Designing a minibinder against a P27 family phage terminase small subunit

The target is a P27 family phage terminase small subunit from Burkholderiales, possibly just one domain of it. The site spans several helices, their adjoining loops and the C-terminal tail. The binder has 80 residues, forming two helices joined by a loop.

Target sequence: MKKSDPRPPAHLSAAAKKLWAKLLDDYALDDAAGQLLLQSACEAYDRLQEARRVLDKEGAVVKDRWGQAKPHPAAGIERDARSQMHSALRLMKLAPGDLGGD

Starting binder: SEEEEIEELKEEIEELKEEFEETIDEMEEKKKELDFDNQSYEDLFEDFLEVVKLYFKANKIKAEIFKLRRKVRKLKKKLQ

Modelled complex:
Amino acid sequence: MKKSDPRPPAHLSAAAKKLWAKLLDDYALDDAAGQLLLQSACEAYDRLQEARRVLDKEGAVVKDRWGQAKPHPAAGIERDARSQMHSALRLMKLAPGDLGGD
Amino acid sequence: SEEEEIEELKEEIEELKEEFEETIDEMEEKKKELDFDNQSYEDLFEDFLEVVKLYFKANKIKAEIFKLRRKVRKLKKKLQ
Repeated sequence: MKKSDPRPPAHLSAAAKKLWAKLLDDYALDDAAGQLLLQSACEAYDRLQEARRVLDKEGAVVKDRWGQAKPHPAAGIERDARSQMHSALRLMKLAPGDLGGD
Repeated sequence: SEEEEIEELKEEIEELKEEFEETIDEMEEKKKELDFDNQSYEDLFEDFLEVVKLYFKANKIKAEIFKLRRKVRKLKKKLQ
């Protein structure tokens, strides 16, 4: 990672930080909007991973103190993280018109 | 000569424009393959990363095109 390159946010997983460094090294990441979208997607991935770990351990359905079945709270966190990741990706778009006229 | 250099740069710009469009097409096709609702998180992250790589590749091509356009403008000024 070059000395002047933006640093990955400290809270990202080690895997996400390595990807950040690789992308900066291999590509010109001068686009601050693209960097923020990448950060948002990596944050969502980290939350998704943790929610899935919890669900795999505890199951998707839990019981309240009265014995009534309800969705595990992590299922909502997983859905929201997947949606955040999808939204970040949809905003990563370019069109031939972005080159402007000659 | 400056005239020859300008023409070579214009040809390179056209080649980069074609690569830019091809990269965008590949990126949009890969986006269609993603299933954010149902893919495992490991597979989703891997496929997401392929889209990210294409997005930044396209931005790199765009930056190179603008760099070459500036060179052409500078050379044209020398000829005036």

Nothing here is measured: structures and outcomes alike are computed. Each candidate changes the binder and is compared with the current lead, initially the starting design.

Once Lys62Trp is made, binding is expected to fall sharply. Lys62, on the second helix, lies against target Asp98 and Leu99, and the variant cannot be placed reliably. A bulky ring probably suits this spot less than a flexible, positive chain beside an aspartate.

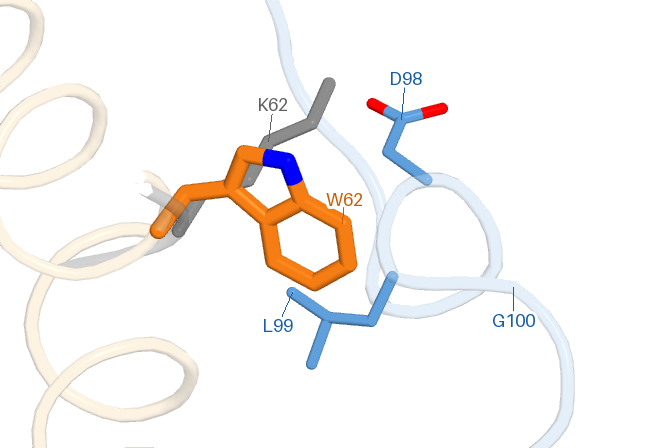
Lys62Trp laid onto the earlier pose near target Asp98 and Leu99, with the old side chain gray, the new one orange and target residues blue. Throughout, dashed lines are the polar contacts of just the one model drawn; the text goes by what most predictions agree on, which may be fewer bonds.

If you make Val51Leu+Phe66Leu, predicted binding goes down. These second-helix residues touch target Leu89 and Leu99 respectively, and afterwards the binder's position is uncertain. Both stay hydrophobic, so shape may matter, but either change could be responsible.

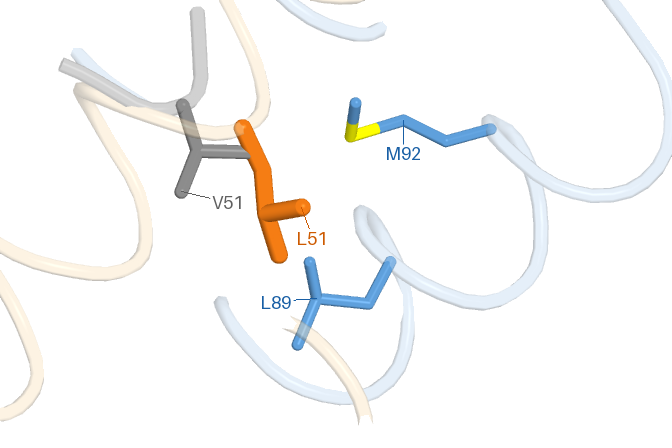
Val51Leu beside target Leu89 and Met92.

Under Phe20Ile+Asn59Tyr, the modelled interface is about as strong as before. On the first helix, Phe20 covers target Leu94, Ala95, Pro96 and Leu99, while isoleucine keeps only Leu99. On the second, Tyr59 rests against target Asp31, which asparagine only grazed. A loss and a gain may cancel.

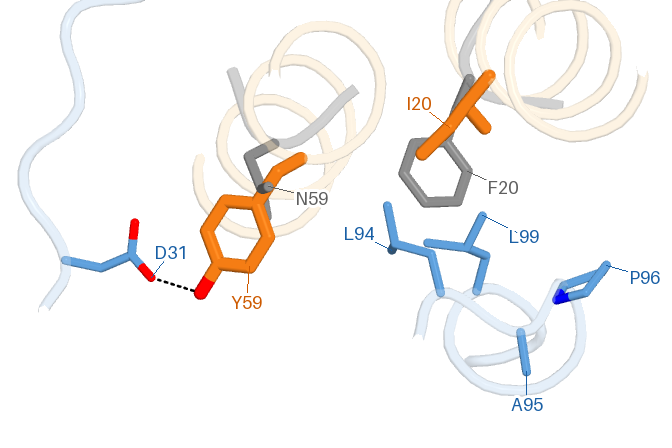
Phe20Ile+Asn59Tyr with target Asp31, Leu94, Pro96 and Leu99.

In the Lys60Met variant, predicted recognition of the target is better. Lys60, on the second helix, only brushes target Asp26, whereas methionine settles against target Tyr27. An uncharged, flexible chain plausibly makes a good partner for that ring. This becomes the current lead.

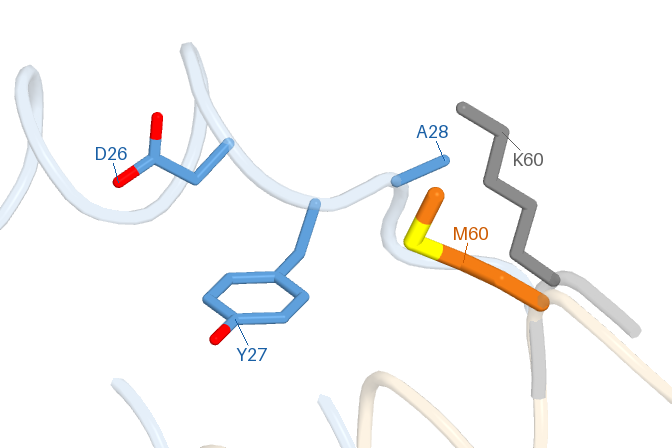
Lys60Met near target Asp26, Tyr27 and Ala28.

I'd call Phe45Asp a heavy loser for predicted binding. Phe45, early in the second helix, sits among target Ala41, Ala44, Tyr45 and Leu48. With aspartate, no dependable complex emerges, probably because a charge replaces a ring in a nonpolar patch.

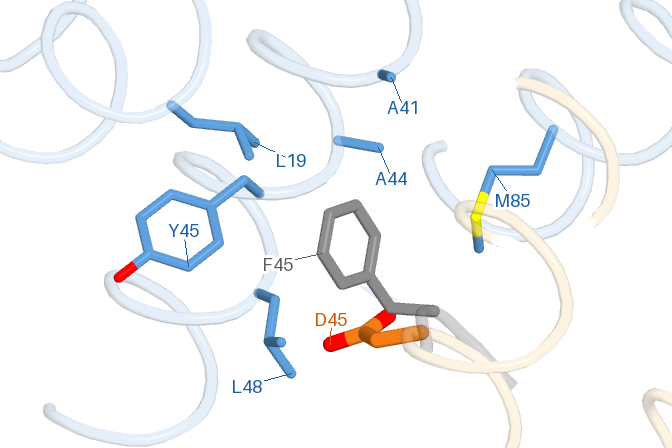
Phe45Asp laid onto the earlier pose, with target Ala41, Ala44, Tyr45 and Leu48.

With Phe48Arg+Val52Gln, binding is expected to drop steeply. In the middle of the second helix, Phe48 meets target Ala41, Met85, Ala88, Leu89 and Met92, and Val52 also touches Met92. The variant has no trustworthy placement. Burying polar groups here is likely costly, though this pair cannot apportion the blame.

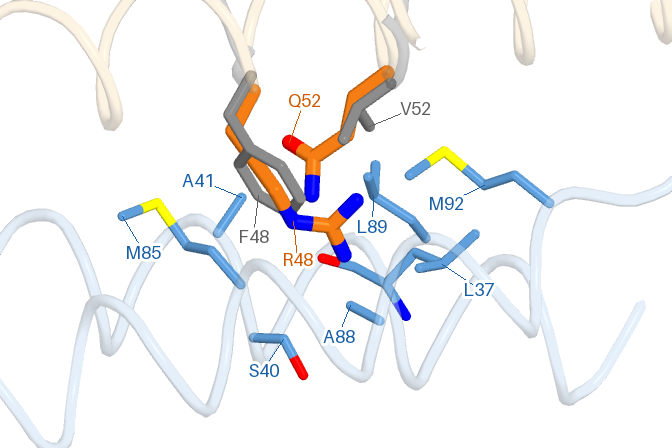
Phe48Arg+Val52Gln laid onto the earlier pose, with target Ala41, Met85, Leu89 and Met92.

If you make Lys53Met, computed binding goes down. Both side chains reach from the second helix to target Leu23 and Tyr27, so local contacts don't explain it. Elsewhere, binder Glu42 loses its salt bridge to target Arg52 and binder Phe45 leaves target Leu48, which may contribute, although other contacts form.

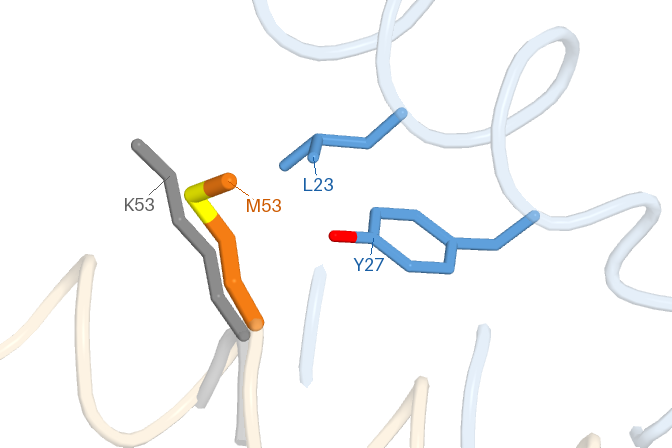
Lys53Met beside target Leu23 and Tyr27.

Under Phe48Trp, the interface is predicted to become stronger. Tryptophan keeps target Ala41 and Met85, trades Ala88, Leu89 and Met92 for Ser40 in this model, and hydrogen bonds to the Met85 backbone. Binder Phe56 also picks up target Leu37. The indole likely helps by offering a hydrogen bond donor while remaining largely nonpolar. This is now the current lead.

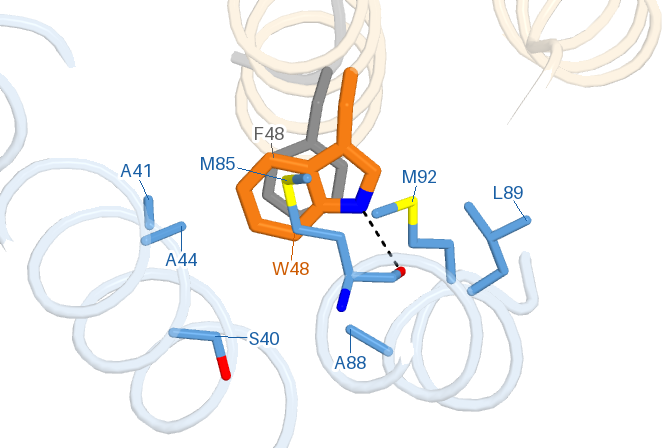
Phe48Trp among target Ser40, Ala41, Met85 and Met92.

In the Phe36Ser+Leu49Phe variant, predicted recognition is much poorer. Phe36, in the binder's loop, lies on target Met85, His86 and Leu89, with its backbone hydrogen bonded to target Arg82. Serine holds no lasting contact. On the second helix, Phe49 reaches target Leu19, Leu23 and Ala41, where leucine hardly engaged. Losing the loop anchor seems the likelier cause, but neither change is tested alone.

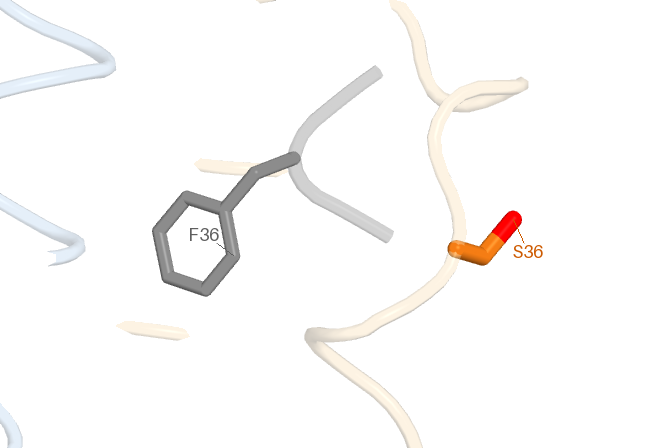
Phe36Ser with the old binder laid onto the new pose, and no target residue near enough to draw.

I'd call Tyr41Val neutral for predicted binding. At the start of the second helix, valine keeps tyrosine's contacts with target Leu48 and Glu78 and adds target Arg82, which binder Leu44 lets go. The ring appears dispensable, and the current lead stays.

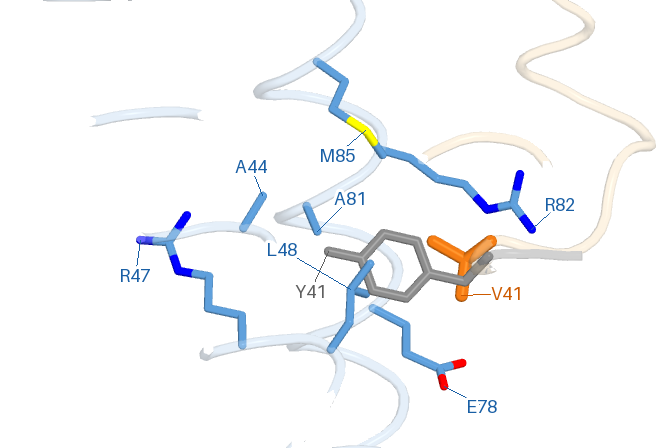
Tyr41Val near target Leu48, Glu78 and Arg82.

Once Tyr41Ser+Glu42Lys is made, binding is expected to increase. Serine still touches target Leu48 and Glu78, and now hydrogen bonds to Glu78 and Arg82. Next door, Lys42 gives up glutamate's salt bridge and only skims target Arg52. A small hydroxyl suiting those charged partners is a plausible explanation, but the credit belongs to the pair. Both changes join the current lead.

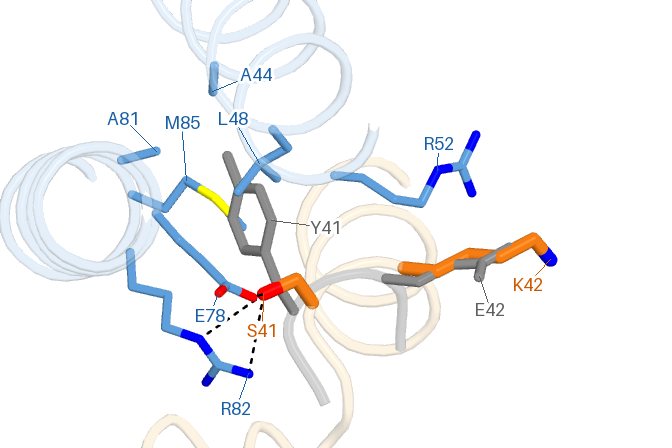
Tyr41Ser+Glu42Lys with target Leu48, Arg52, Glu78 and Arg82.

If you make Glu21Asp+Tyr55Trp, predicted binding goes down. On the first helix, the shorter Asp21 loses target Pro96. On the second, Tyr55 hydrogen bonds to target Asp31 and touches Leu37, Met92 and Leu94. Tryptophan drops Asp31 and Leu94, but adds Ala33, Gly34, Ala95 and Pro96, and hydrogen bonds to the Met92 and Ala95 backbones. Broader contact need not mean a better fit, though either change could carry the cost.

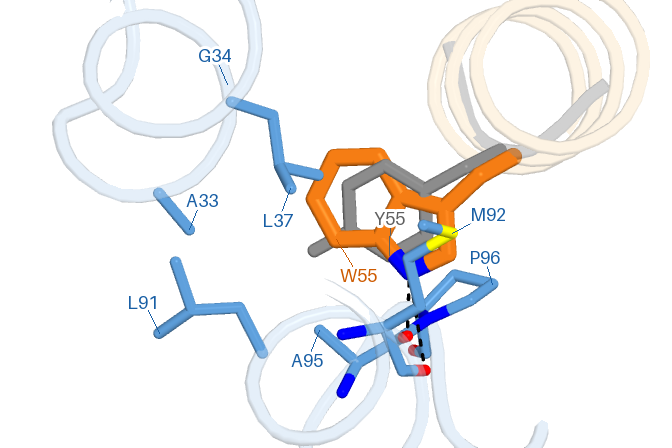
Tyr55Trp among target Ala33, Leu37, Met92, Ala95 and Pro96.

Under Arg69Gln, the modelled interface is neither stronger nor weaker. Arg69, late in the second helix, forms a salt bridge with target Asp102 and hydrogen bonds to the target Leu99 backbone. Glutamine makes only glancing contact. Those bonds may be worth little at an exposed chain end.

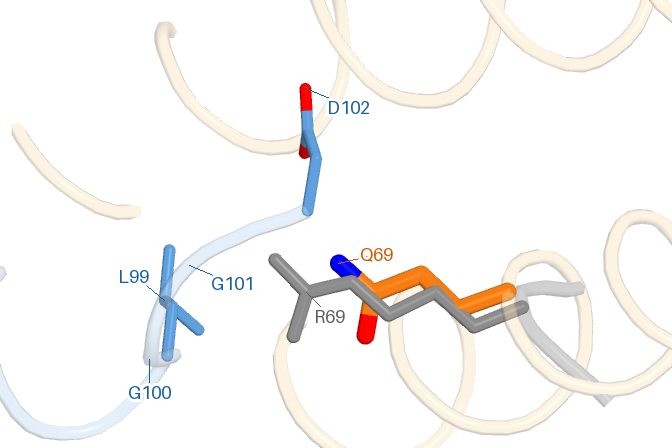
Arg69Gln beside target Leu99, Gly101 and Asp102.

In the Tyr55Gln+Phe66Gly variant, predicted recognition is far poorer. It removes the rings that meet target Leu37, Met92 and Leu94 (Tyr55) and target Leu99 (Phe66), and no reliable arrangement remains. Glycine may also loosen the helix, and the two changes' effects cannot be separated.

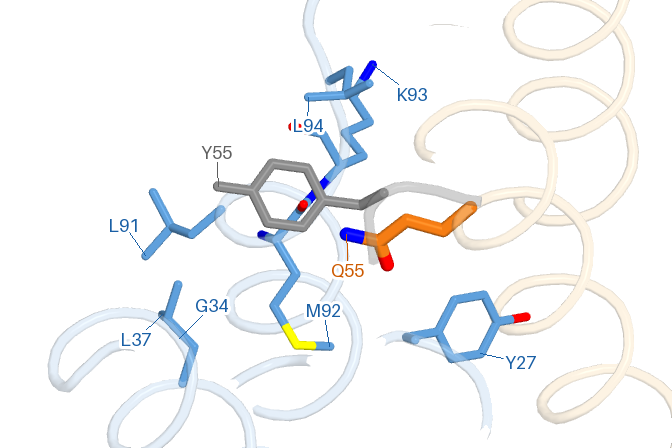
Tyr55Gln near target Leu37, Met92 and Leu94.

I'd call Arg69Tyr a draw for predicted binding. Tyrosine leans on target Gly101 and Asp102 without arginine's salt bridge or hydrogen bond. Together with glutamine, this suggests a tolerant position.

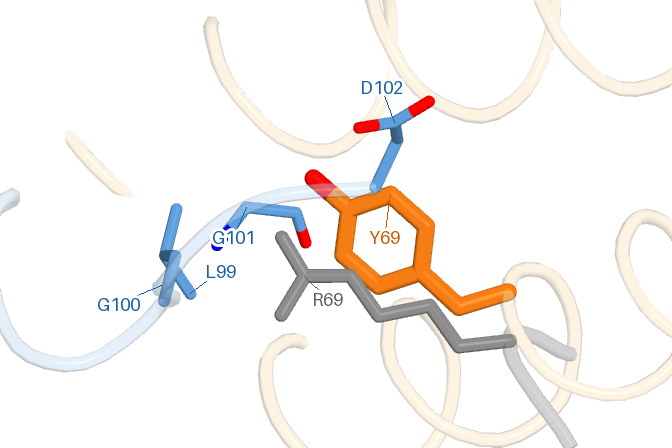
Arg69Tyr beside target Gly101 and Asp102.

With Val52Gln alone, binding is expected to decrease drastically. Valine's contact with target Met92 gives way to a complex that cannot be modelled with confidence. A longer, polar chain probably fits this nonpolar spot badly, and it may have been enough to sink the earlier pairing with Phe48Arg.

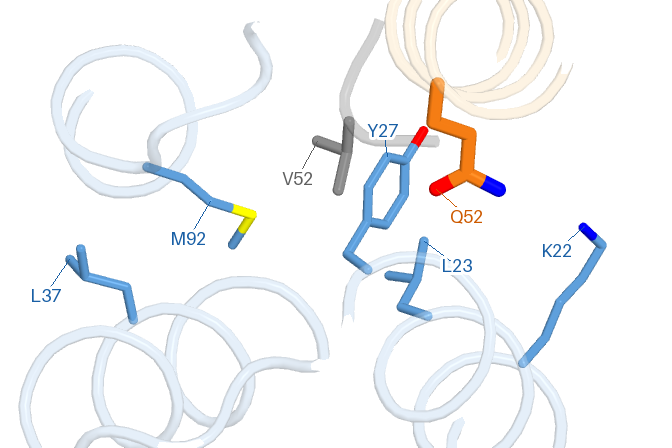
Val52Gln among target Leu23, Tyr27, Leu37 and Met92.

If you make Met27Trp, predicted binding stays put. This first-helix position keeps target Met92 and gains Leu94, but binder Glu21 loses target Pro96 and binder Lys31 loses target Leu89. The exchange seems to even out, and the change is not kept.

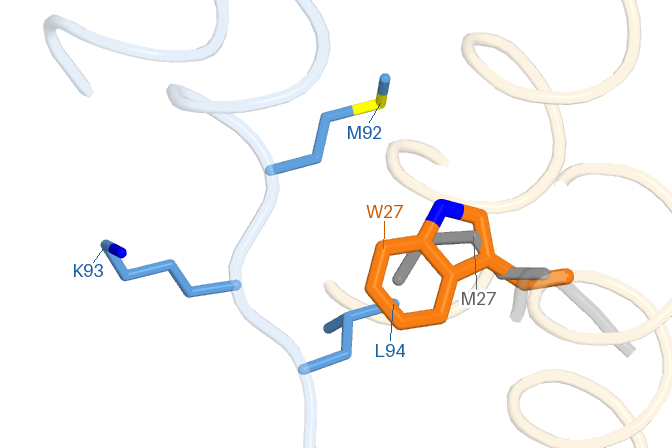
Met27Trp beside target Met92, Lys93 and Leu94.

The best design overall carries Tyr41Ser+Glu42Lys+Phe48Trp+Lys60Met. It is predicted to bind far better than the start, with a confidently modelled interface.

Final binder: SEEEEIEELKEEIEELKEEFEETIDEMEEKKKELDFDNQSSKDLFEDWLEVVKLYFKANMIKAEIFKLRRKVRKLKKKLQ

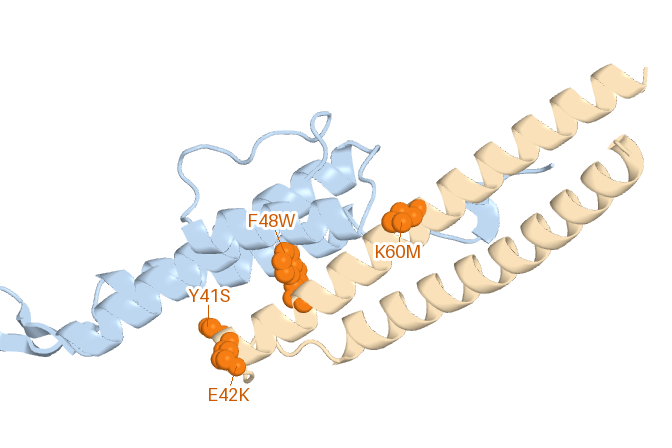
The final complex, with the target pale blue, the binder pale orange and side chains that differ from the start as orange spheres.

For this target, the predictions favor a nonpolar core on the binder's second helix: phenylalanine at 45 against target Ala44, Tyr45 and Leu48, tryptophan at 48 hydrogen bonding to the target Met85 backbone, and compact valine at 52 against target Met92. Around it, they favor methionine at 60 beside target Tyr27, lysine at 53 and 62, and serine at 41, paired with Lys42, to engage target Glu78 and Arg82. Binder Phe36, Tyr55 and Phe66 look worth keeping, though that evidence comes only from paired changes.

The predictions argue against aspartate at 45, glutamine at 52, tryptophan at 62 and methionine at 53. Binder positions 27 and 69 accept the alternatives tried without a predicted gain, so an extra contact or a salt bridge does not by itself make a better design.